Biochemist: A lone histidine sits on a helix of our target, a DUF4258 domain-containing protein, with arginines close by. The binder is a nanobody, numbered sequentially along its chain.

The target: MKIVSFTKHAERMLVERKLRKEVIEDIVAQPEWTETGEGDIWYAFKRLEKRILRVVVKGNNPSTVITVYFDRRLR

The starting nanobody: QVQLVETGGGLVQPGGSLKLSCAASGSNLRLLFAGWYRQAPGKQRELVATMLIDGTPDSEDSVKGRFTISRDNAKNTVYLQMNSLKPEDTAVYYCNAIPEGEGGQDYWGQGTQVTVSS

Here is the predicted structure of the unmutated complex.
């Protein structure tokens, strides 16, 4: 069952970073760790090879992916 | 709502420099994303540099070492310092930002033309 949607911006970032939606959906469902943001924003993290992917998420079930990026400061 | 206004574009010779500004008005909110894109004639819009809420800057490989994104939180302004400009940098440059408190809505400026020509 799909519990995650993507903004148009997030979809553009997936293309730019050559990431598949399925990978992001799995990370949102089972992140290695999370952090809270303001309001209903939260962050899901997963180590992918030598970099850490940060996923910016709004809401929880349903969740909306706002953007993604590789976090160079986190190793 | 949030409005983004780019300034600083213009005509410059190869090797020259420009500093683009993106002023956000109508909001004091933190940004979940801030970035610069460019679109050259006949090409797709491409990401050039990004800045996140925690201040992590990153420039894409095509401009690494020449372009640097920065911000001034007091002025709600994001910058793109462009050095060693080349003719292939000619494009319309767009600011894109996602305010934290707007439910993930992104906003675009109208763009500013940068032309690098001898």
């Amino acid at each position: 069952m799909k519990i995650v949607s993507f903004t148009k911006h997030a979809e553009r970032m997936l293309v730019e970073r050559k990431l598949r939606k399925e990978v992001i959906e799995d990370i949102v469902a089972q992140p290695e760790w999370t952090e809270t943001g303001e309001g209903d924003i939260w962050y899901a993290f997963k180590r992918l090879e030598k970099r850490i992917l940060r996923v910016v998420v709004k809401g929880n079930n349903p969740s909306t992916v706002i953007t993604v990026y590789f976090d160079r400061r986190l190793r | 709502q949030v409005q983004l206004v780019e300034t600083g574009g213009g005509l410059v010779q190869p090797g020259g420099s420009l500093k683009l500004s993106c002023a956000a008005s109508g909001s004091n909110l933190r940004l979940l994303f801030a970035g610069w894109y460019r679109q050259a004639p006949g090409k797709q819009r491409e990401l050039v540099a990004t800045m996140l809420i925690d201040g992590t800057p990153d420039s894409e490989d095509s401009v690494k070492g020449r372009f640097t994104i920065s911000r001034d939180n007091a002025k709600n302004t994001v910058y793109l310092q462009m050095n060693s400009l080349k003719p292939e940098d000619t494009a319309v440059y767009y600011c894109n930002a996602i305010p934290e408190g707007e439910g993930g809505q992104d906003y675009w400026g109208q763009g500013t033309q940068v032309t690098v020509s001898s």

Structural biologist: Every structure and binding outcome here is computed, not measured. The starting nanobody, our first lead, has no reliable placement on the target.

Biochemist: Is T56I, in CDR2, a gain, a loss or neutral for binding?

Structural biologist: Neutral, as predicted. Neither threonine nor isoleucine gives a trustworthy pose, so there are no contacts to compare. T56 stays.

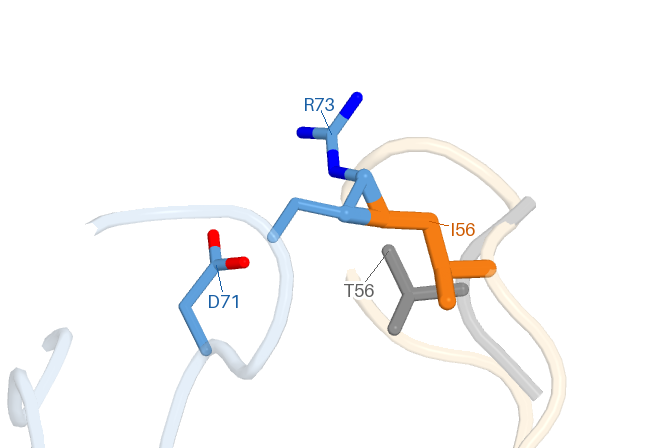
T56I near target D71 and R73, with the old side chain gray, the new one orange and target residues blue. Here and below, any dashes link polar atoms that lie close in one sampled model; the text goes by what most predictions agree on, which may be fewer bonds.

Biochemist: What's the likely effect of L52D, also in CDR2?

Structural biologist: Likely a gain in predicted binding. A credible pose emerges, with the aspartate against target Y69. A negative charge plausibly suits this arginine-rich surface better than leucine, though no salt bridge from D52 shows here. This mutant becomes the current lead.

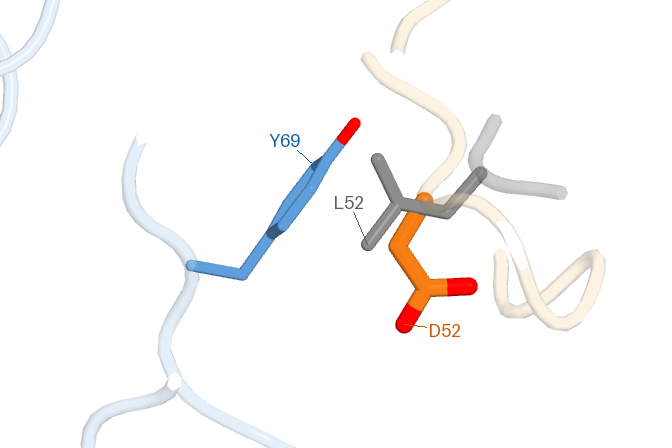
L52D with target Y69.

Biochemist: Would T56Q bind any differently from the current lead?

Structural biologist: No, essentially the same in the prediction. Threonine rests against target R72, and the longer glutamine against R73 instead. Trading one arginine for its neighbor seems to add nothing, so T56 stays.

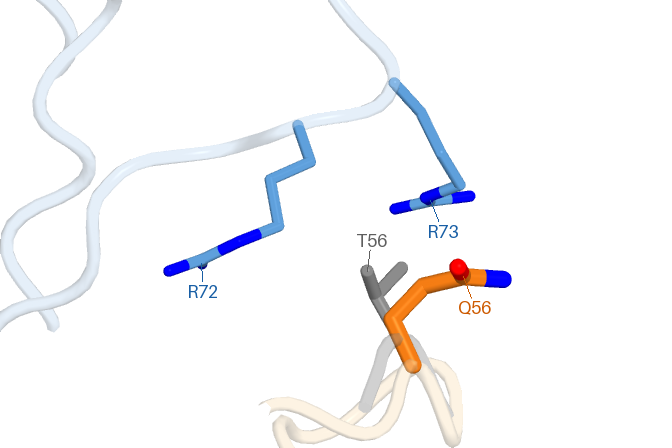
T56Q with target R72 and R73.

Biochemist: How would you label D52E?

Structural biologist: Predicted neutral. Glutamate keeps the contact with target Y69 and reaches R17 for a salt bridge. But the binder's F33 leaves target M13, its I53 leaves Y43, and its D54 loses a salt bridge to R73. These shifts may cancel out, and we keep aspartate.

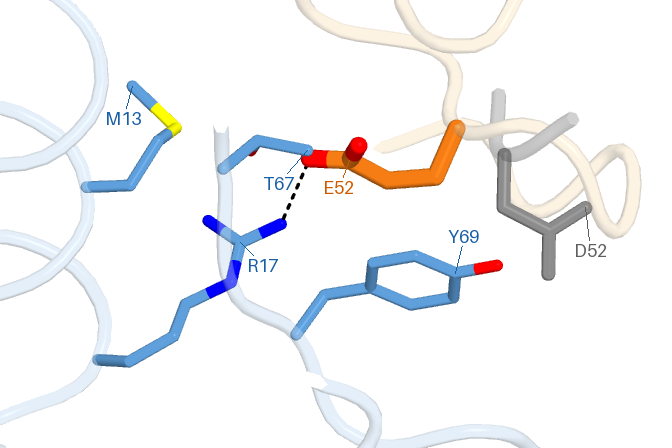
D52E with target M13, R17, T67 and Y69.

Biochemist: What should we expect from I98V, in CDR3?

Structural biologist: Stronger predicted binding. Isoleucine touches target H9 and I66, while valine, one carbon smaller, touches only H9. Elsewhere, binder D52 gains a salt bridge to target R17, and binder D54 meets Y69 and hydrogen-bonds to the R72 backbone. Salt bridges from binder D54 to R73 and binder E60 to R17 disappear. Perhaps the smaller residue lets CDR2 seat better. V98 joins the current lead.

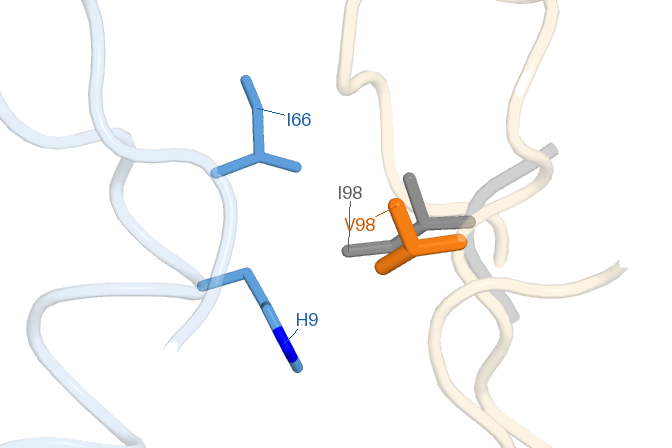
I98V with target H9 and I66.

Biochemist: Would F33Y, in CDR1, change binding?

Structural biologist: Yes, it is predicted to be weaker. Both rings lie against target H9 and M13, so the contacts don't explain it. The added hydroxyl may be awkward to accommodate there. We keep F33.

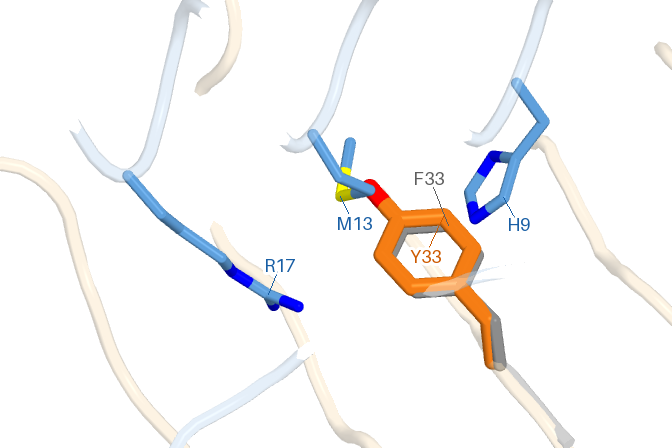
F33Y with target H9, M13 and R17.

Biochemist: Take T56I on the current lead. Gain, loss or neutral?

Structural biologist: A predicted gain. Threonine touches target R72 alone. Isoleucine lies against both R72 and R73, and its backbone hydrogen-bonds to R72. Arginine's long carbon stem can make a good partner for a hydrophobic side chain. The replacement was neutral earlier, presumably because there was no settled interface to improve. I56 is carried forward with D52 and V98.

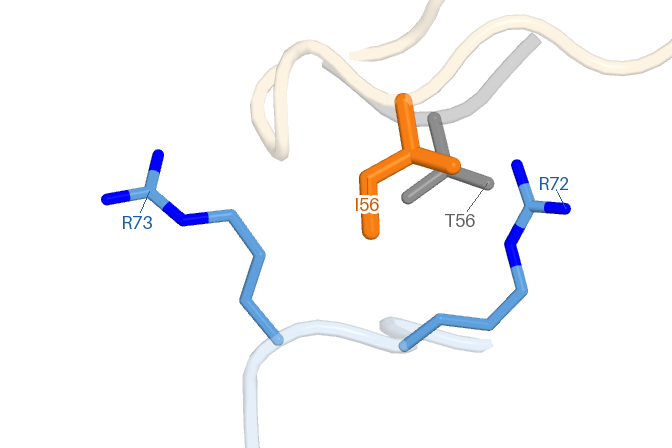
T56I with target R72 and R73.

Biochemist: What's the likely effect of N96W, in CDR3?

Structural biologist: Likely a large loss in modelled binding. Asparagine only grazes target H9 and R12, and with tryptophan the nanobody has no dependable pose. A light contact need not mean spare room, and the bulky ring probably crowds that helix. N96 stays.

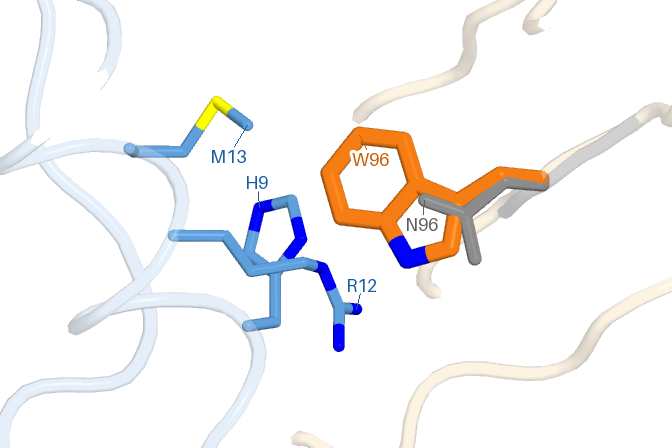
N96W, laid onto the current lead's pose, with target H9, R12 and M13.

Biochemist: Would going back with D52L make any difference?

Structural biologist: Yes, modelled binding is far weaker. Aspartate bridges to target R17 and rests on Y69, whereas leucine cannot pair with a charge, and the pose becomes uncertain. Since glutamate was tolerated earlier, the negative charge seems to be what matters. D52 stays.

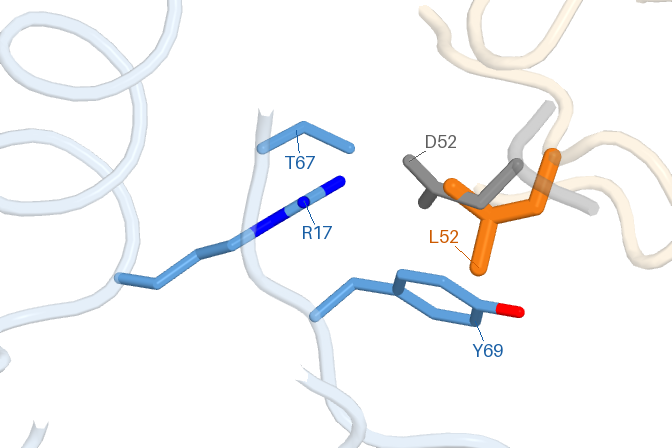
D52L, laid onto the current lead's pose, with target R17, T67 and Y69.

Biochemist: Which label fits D106N, in CDR3?

Structural biologist: A large predicted loss. Aspartate touches target H9 and forms a salt bridge with R12. Asparagine has almost the same shape but no charge, and no convincing pose remains. That points to the salt bridge as an anchor, so we keep D106.

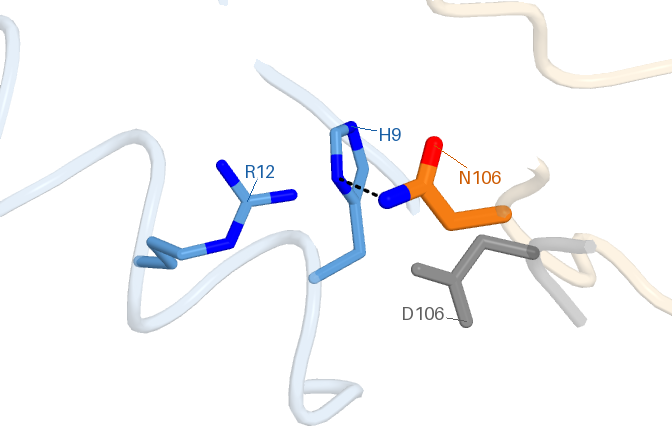
D106N with target H9 and R12.

Biochemist: And the likely effect of V98T?

Structural biologist: Binding is predicted to be much weaker. Valine sits against target H9. Threonine swaps a methyl for a hydroxyl, and the placement is no longer reliable. Isoleucine also supported a pose, so this spot appears to need a nonpolar side chain. V98 stays.

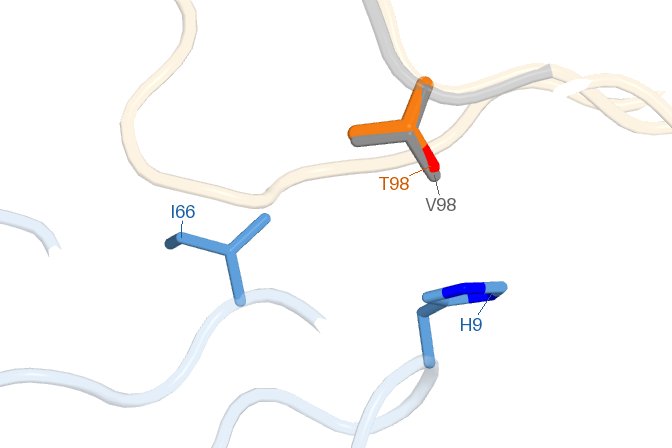
V98T, laid onto the current lead's pose, with target H9 and I66.

Biochemist: Would D54Y, in CDR2, bind differently?

Structural biologist: Yes, far more weakly by prediction. The aspartate nestles among target Y69, D71 and R73, despite D71's like charge. Its backbone hydrogen-bonds to Y69 and R73, and it also bonds to the R72 backbone. Tyrosine still touches R73 but otherwise trades this network for contact and a hydrogen bond with target R54.

Binder W108 picks up target R12, but binder D52 loses its bridge to R17, I53 its contact with target R54, and I56 its hydrogen bond to R72. The ring seems to dislodge CDR2, and D54 stays.

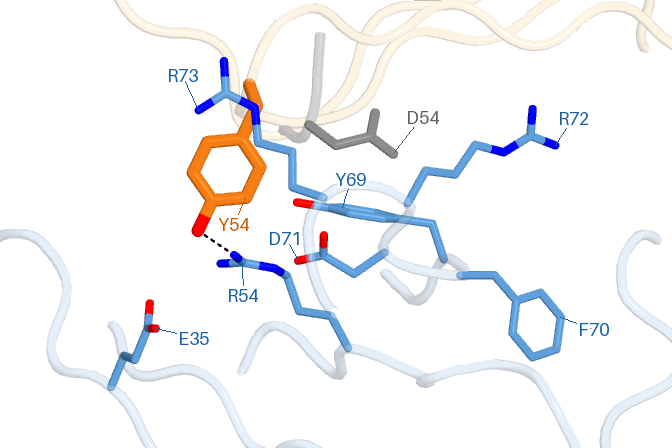
D54Y with target R54, Y69, D71, R72 and R73.

Biochemist: Now F33Y with I56 in place: gain, loss or neutral?

Structural biologist: A predicted loss, this time a large one. Tyrosine again keeps phenylalanine's contacts with target H9 and M13, while binder D58 no longer lies against R72. That hardly explains the size of the drop, but both backgrounds disfavor the hydroxyl. F33 stays.

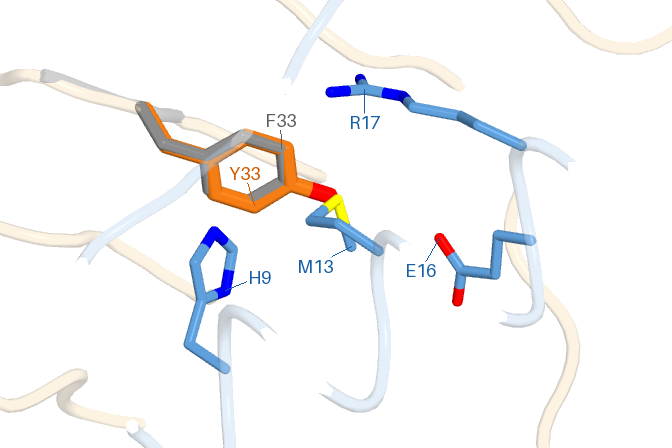
F33Y with target H9, M13, E16 and R17.

Biochemist: What is L32F, in CDR1, likely to do?

Structural biologist: It is predicted to weaken binding greatly. Leucine touches target V56, and phenylalanine adds I41 and I66. Binder D54 gains a salt bridge to target R54, and binder W108 meets R12. However, binder D52 loses its bridge to R17, I53 leaves target R54, and D54 loses its backbone bond to Y69. The larger ring may gain local contact by pushing CDR2 out of position. We keep L32.

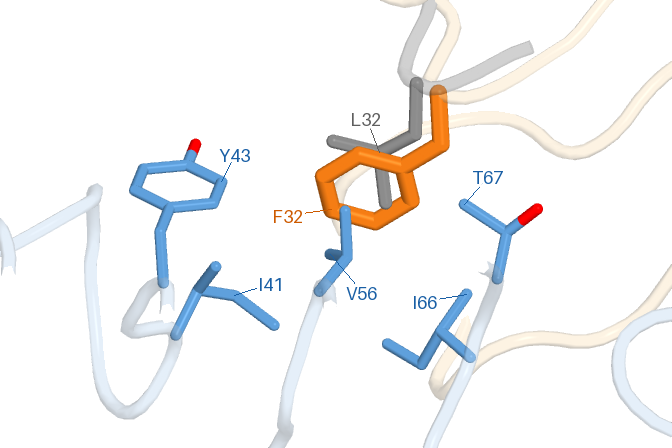
L32F with target I41, Y43, V56, I66 and T67.

Biochemist: Would D54K bind any differently from the current lead?

Structural biologist: Yes, it is predicted to bind far more weakly. Lysine might seem a better neighbor for target D71, yet the aspartate's network with Y69, R72 and R73 gives way to no clear pose. A long, positive side chain probably fits badly among these arginines. With tyrosine also disfavored, short and acidic looks preferable, and D54 stays.

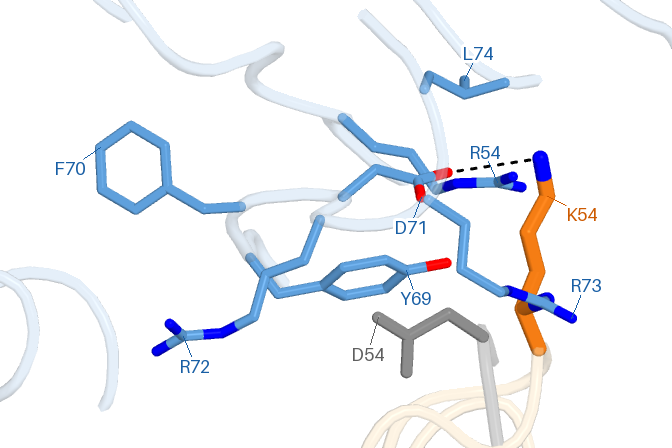
D54K with target R54, Y69, D71, R72 and R73.

Biochemist: How do you label D58W, in CDR2?

Structural biologist: A large loss in predicted binding. Aspartate lies against target R72 and forms a salt bridge with it, while tryptophan makes no consistent target contact. Binder E60 does move away from the like charge of target E16, but that apparently cannot make up for the lost bridge. D58 stays.

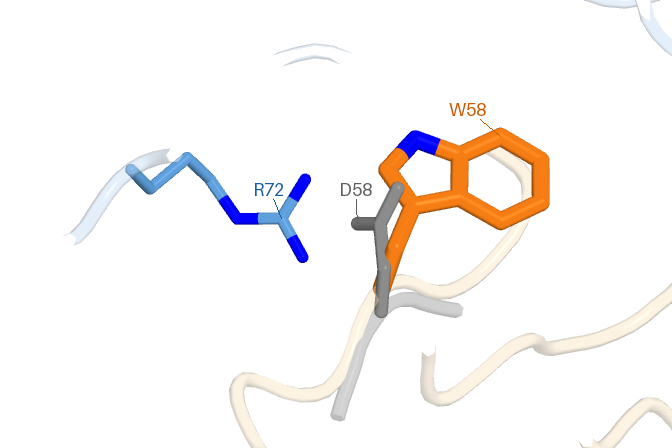
D58W with target R72.

Biochemist: What's the likely effect of F33T?

Structural biologist: Likely a large loss, going by the prediction. Phenylalanine covers target H9 and M13, and with the small, polar threonine the nanobody finds no secure placement. Taken with tyrosine, this suggests the position needs both bulk and a nonpolar surface. We keep F33.

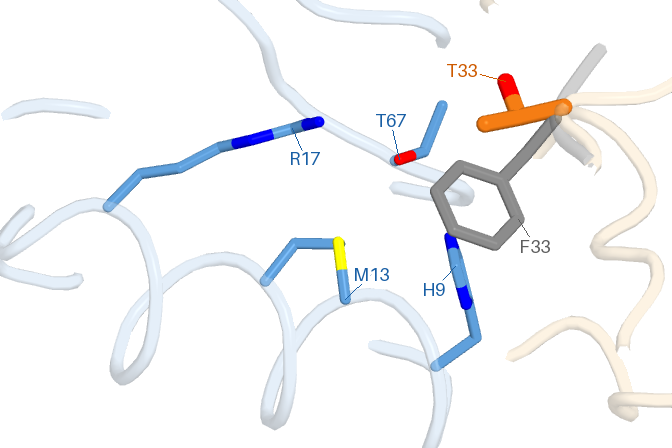
F33T, laid onto the current lead's pose, with target H9, M13, R17 and T67.

Biochemist: Would I53E, in CDR2, alter binding?

Structural biologist: Yes, computed binding is far weaker. Isoleucine rests on target Y43, R54 and Y69. Glutamate keeps Y43, adds a hydrogen bond to it and forms a salt bridge with target R54, but leaves Y69.

New bridges also link binder D54 to target R54 and binder E60 to R17, and binder W108 meets R12. Meanwhile, binder D52 loses R17, and D54 loses its contact and backbone bond with Y69. The added ion pairs seem a poor substitute for a hydrophobic fit between the tyrosines. I53 stays.

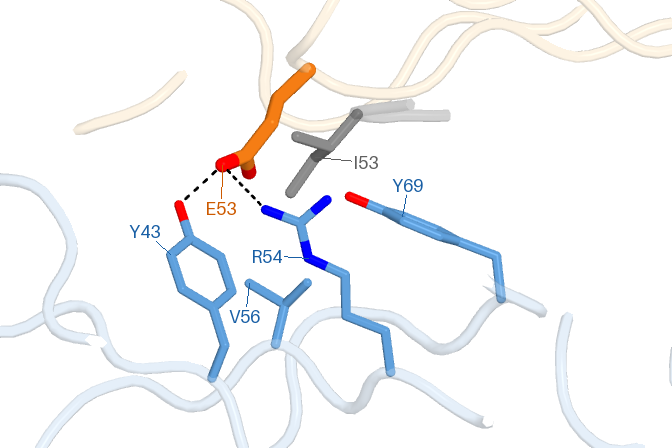
I53E with target Y43, R54, V56 and Y69.

Biochemist: Which design comes out best overall?

Structural biologist: The one carrying L52D, I98V and T56I. It has a confident modelled interface and is predicted to bind far better than the start.

Its sequence: QVQLVETGGGLVQPGGSLKLSCAASGSNLRLLFAGWYRQAPGKQRELVATMDIDGIPDSEDSVKGRFTISRDNAKNTVYLQMNSLKPEDTAVYYCNAVPEGEGGQDYWGQGTQVTVSS

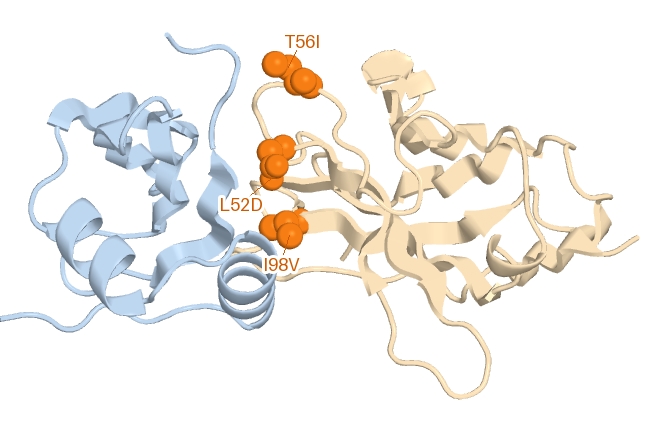
The final complex, with the target pale blue, the binder pale orange and side chains that differ from the start as orange spheres.

Biochemist: So what does this target want from a binder?

Structural biologist: The predictions favor acidic residues facing its arginines: binder D52 at R17, D58 at R72 and D106 at R12. They also favor a compact aspartate at binder position 54, hydrogen-bonded into the stretch from target Y69 to R73.

Among those charges, they favor well-sized nonpolar side chains. Binder F33 covers target H9 and M13, and V98 meets H9. Binder L32 touches target V56, I53 lies against Y43 and Y69, and I56 runs along R72 and R73. Binder L47 and E100 also touch target E16 and E38, respectively, but no mutant tests them.

They argue against removing those acidic anchors, adding polarity at binder positions 33, 53 or 98, and putting large rings at 32, 54, 58 or 96. Extra contacts, even salt bridges, tend not to pay in these models when CDR2 loses its hold on target R17 and Y69.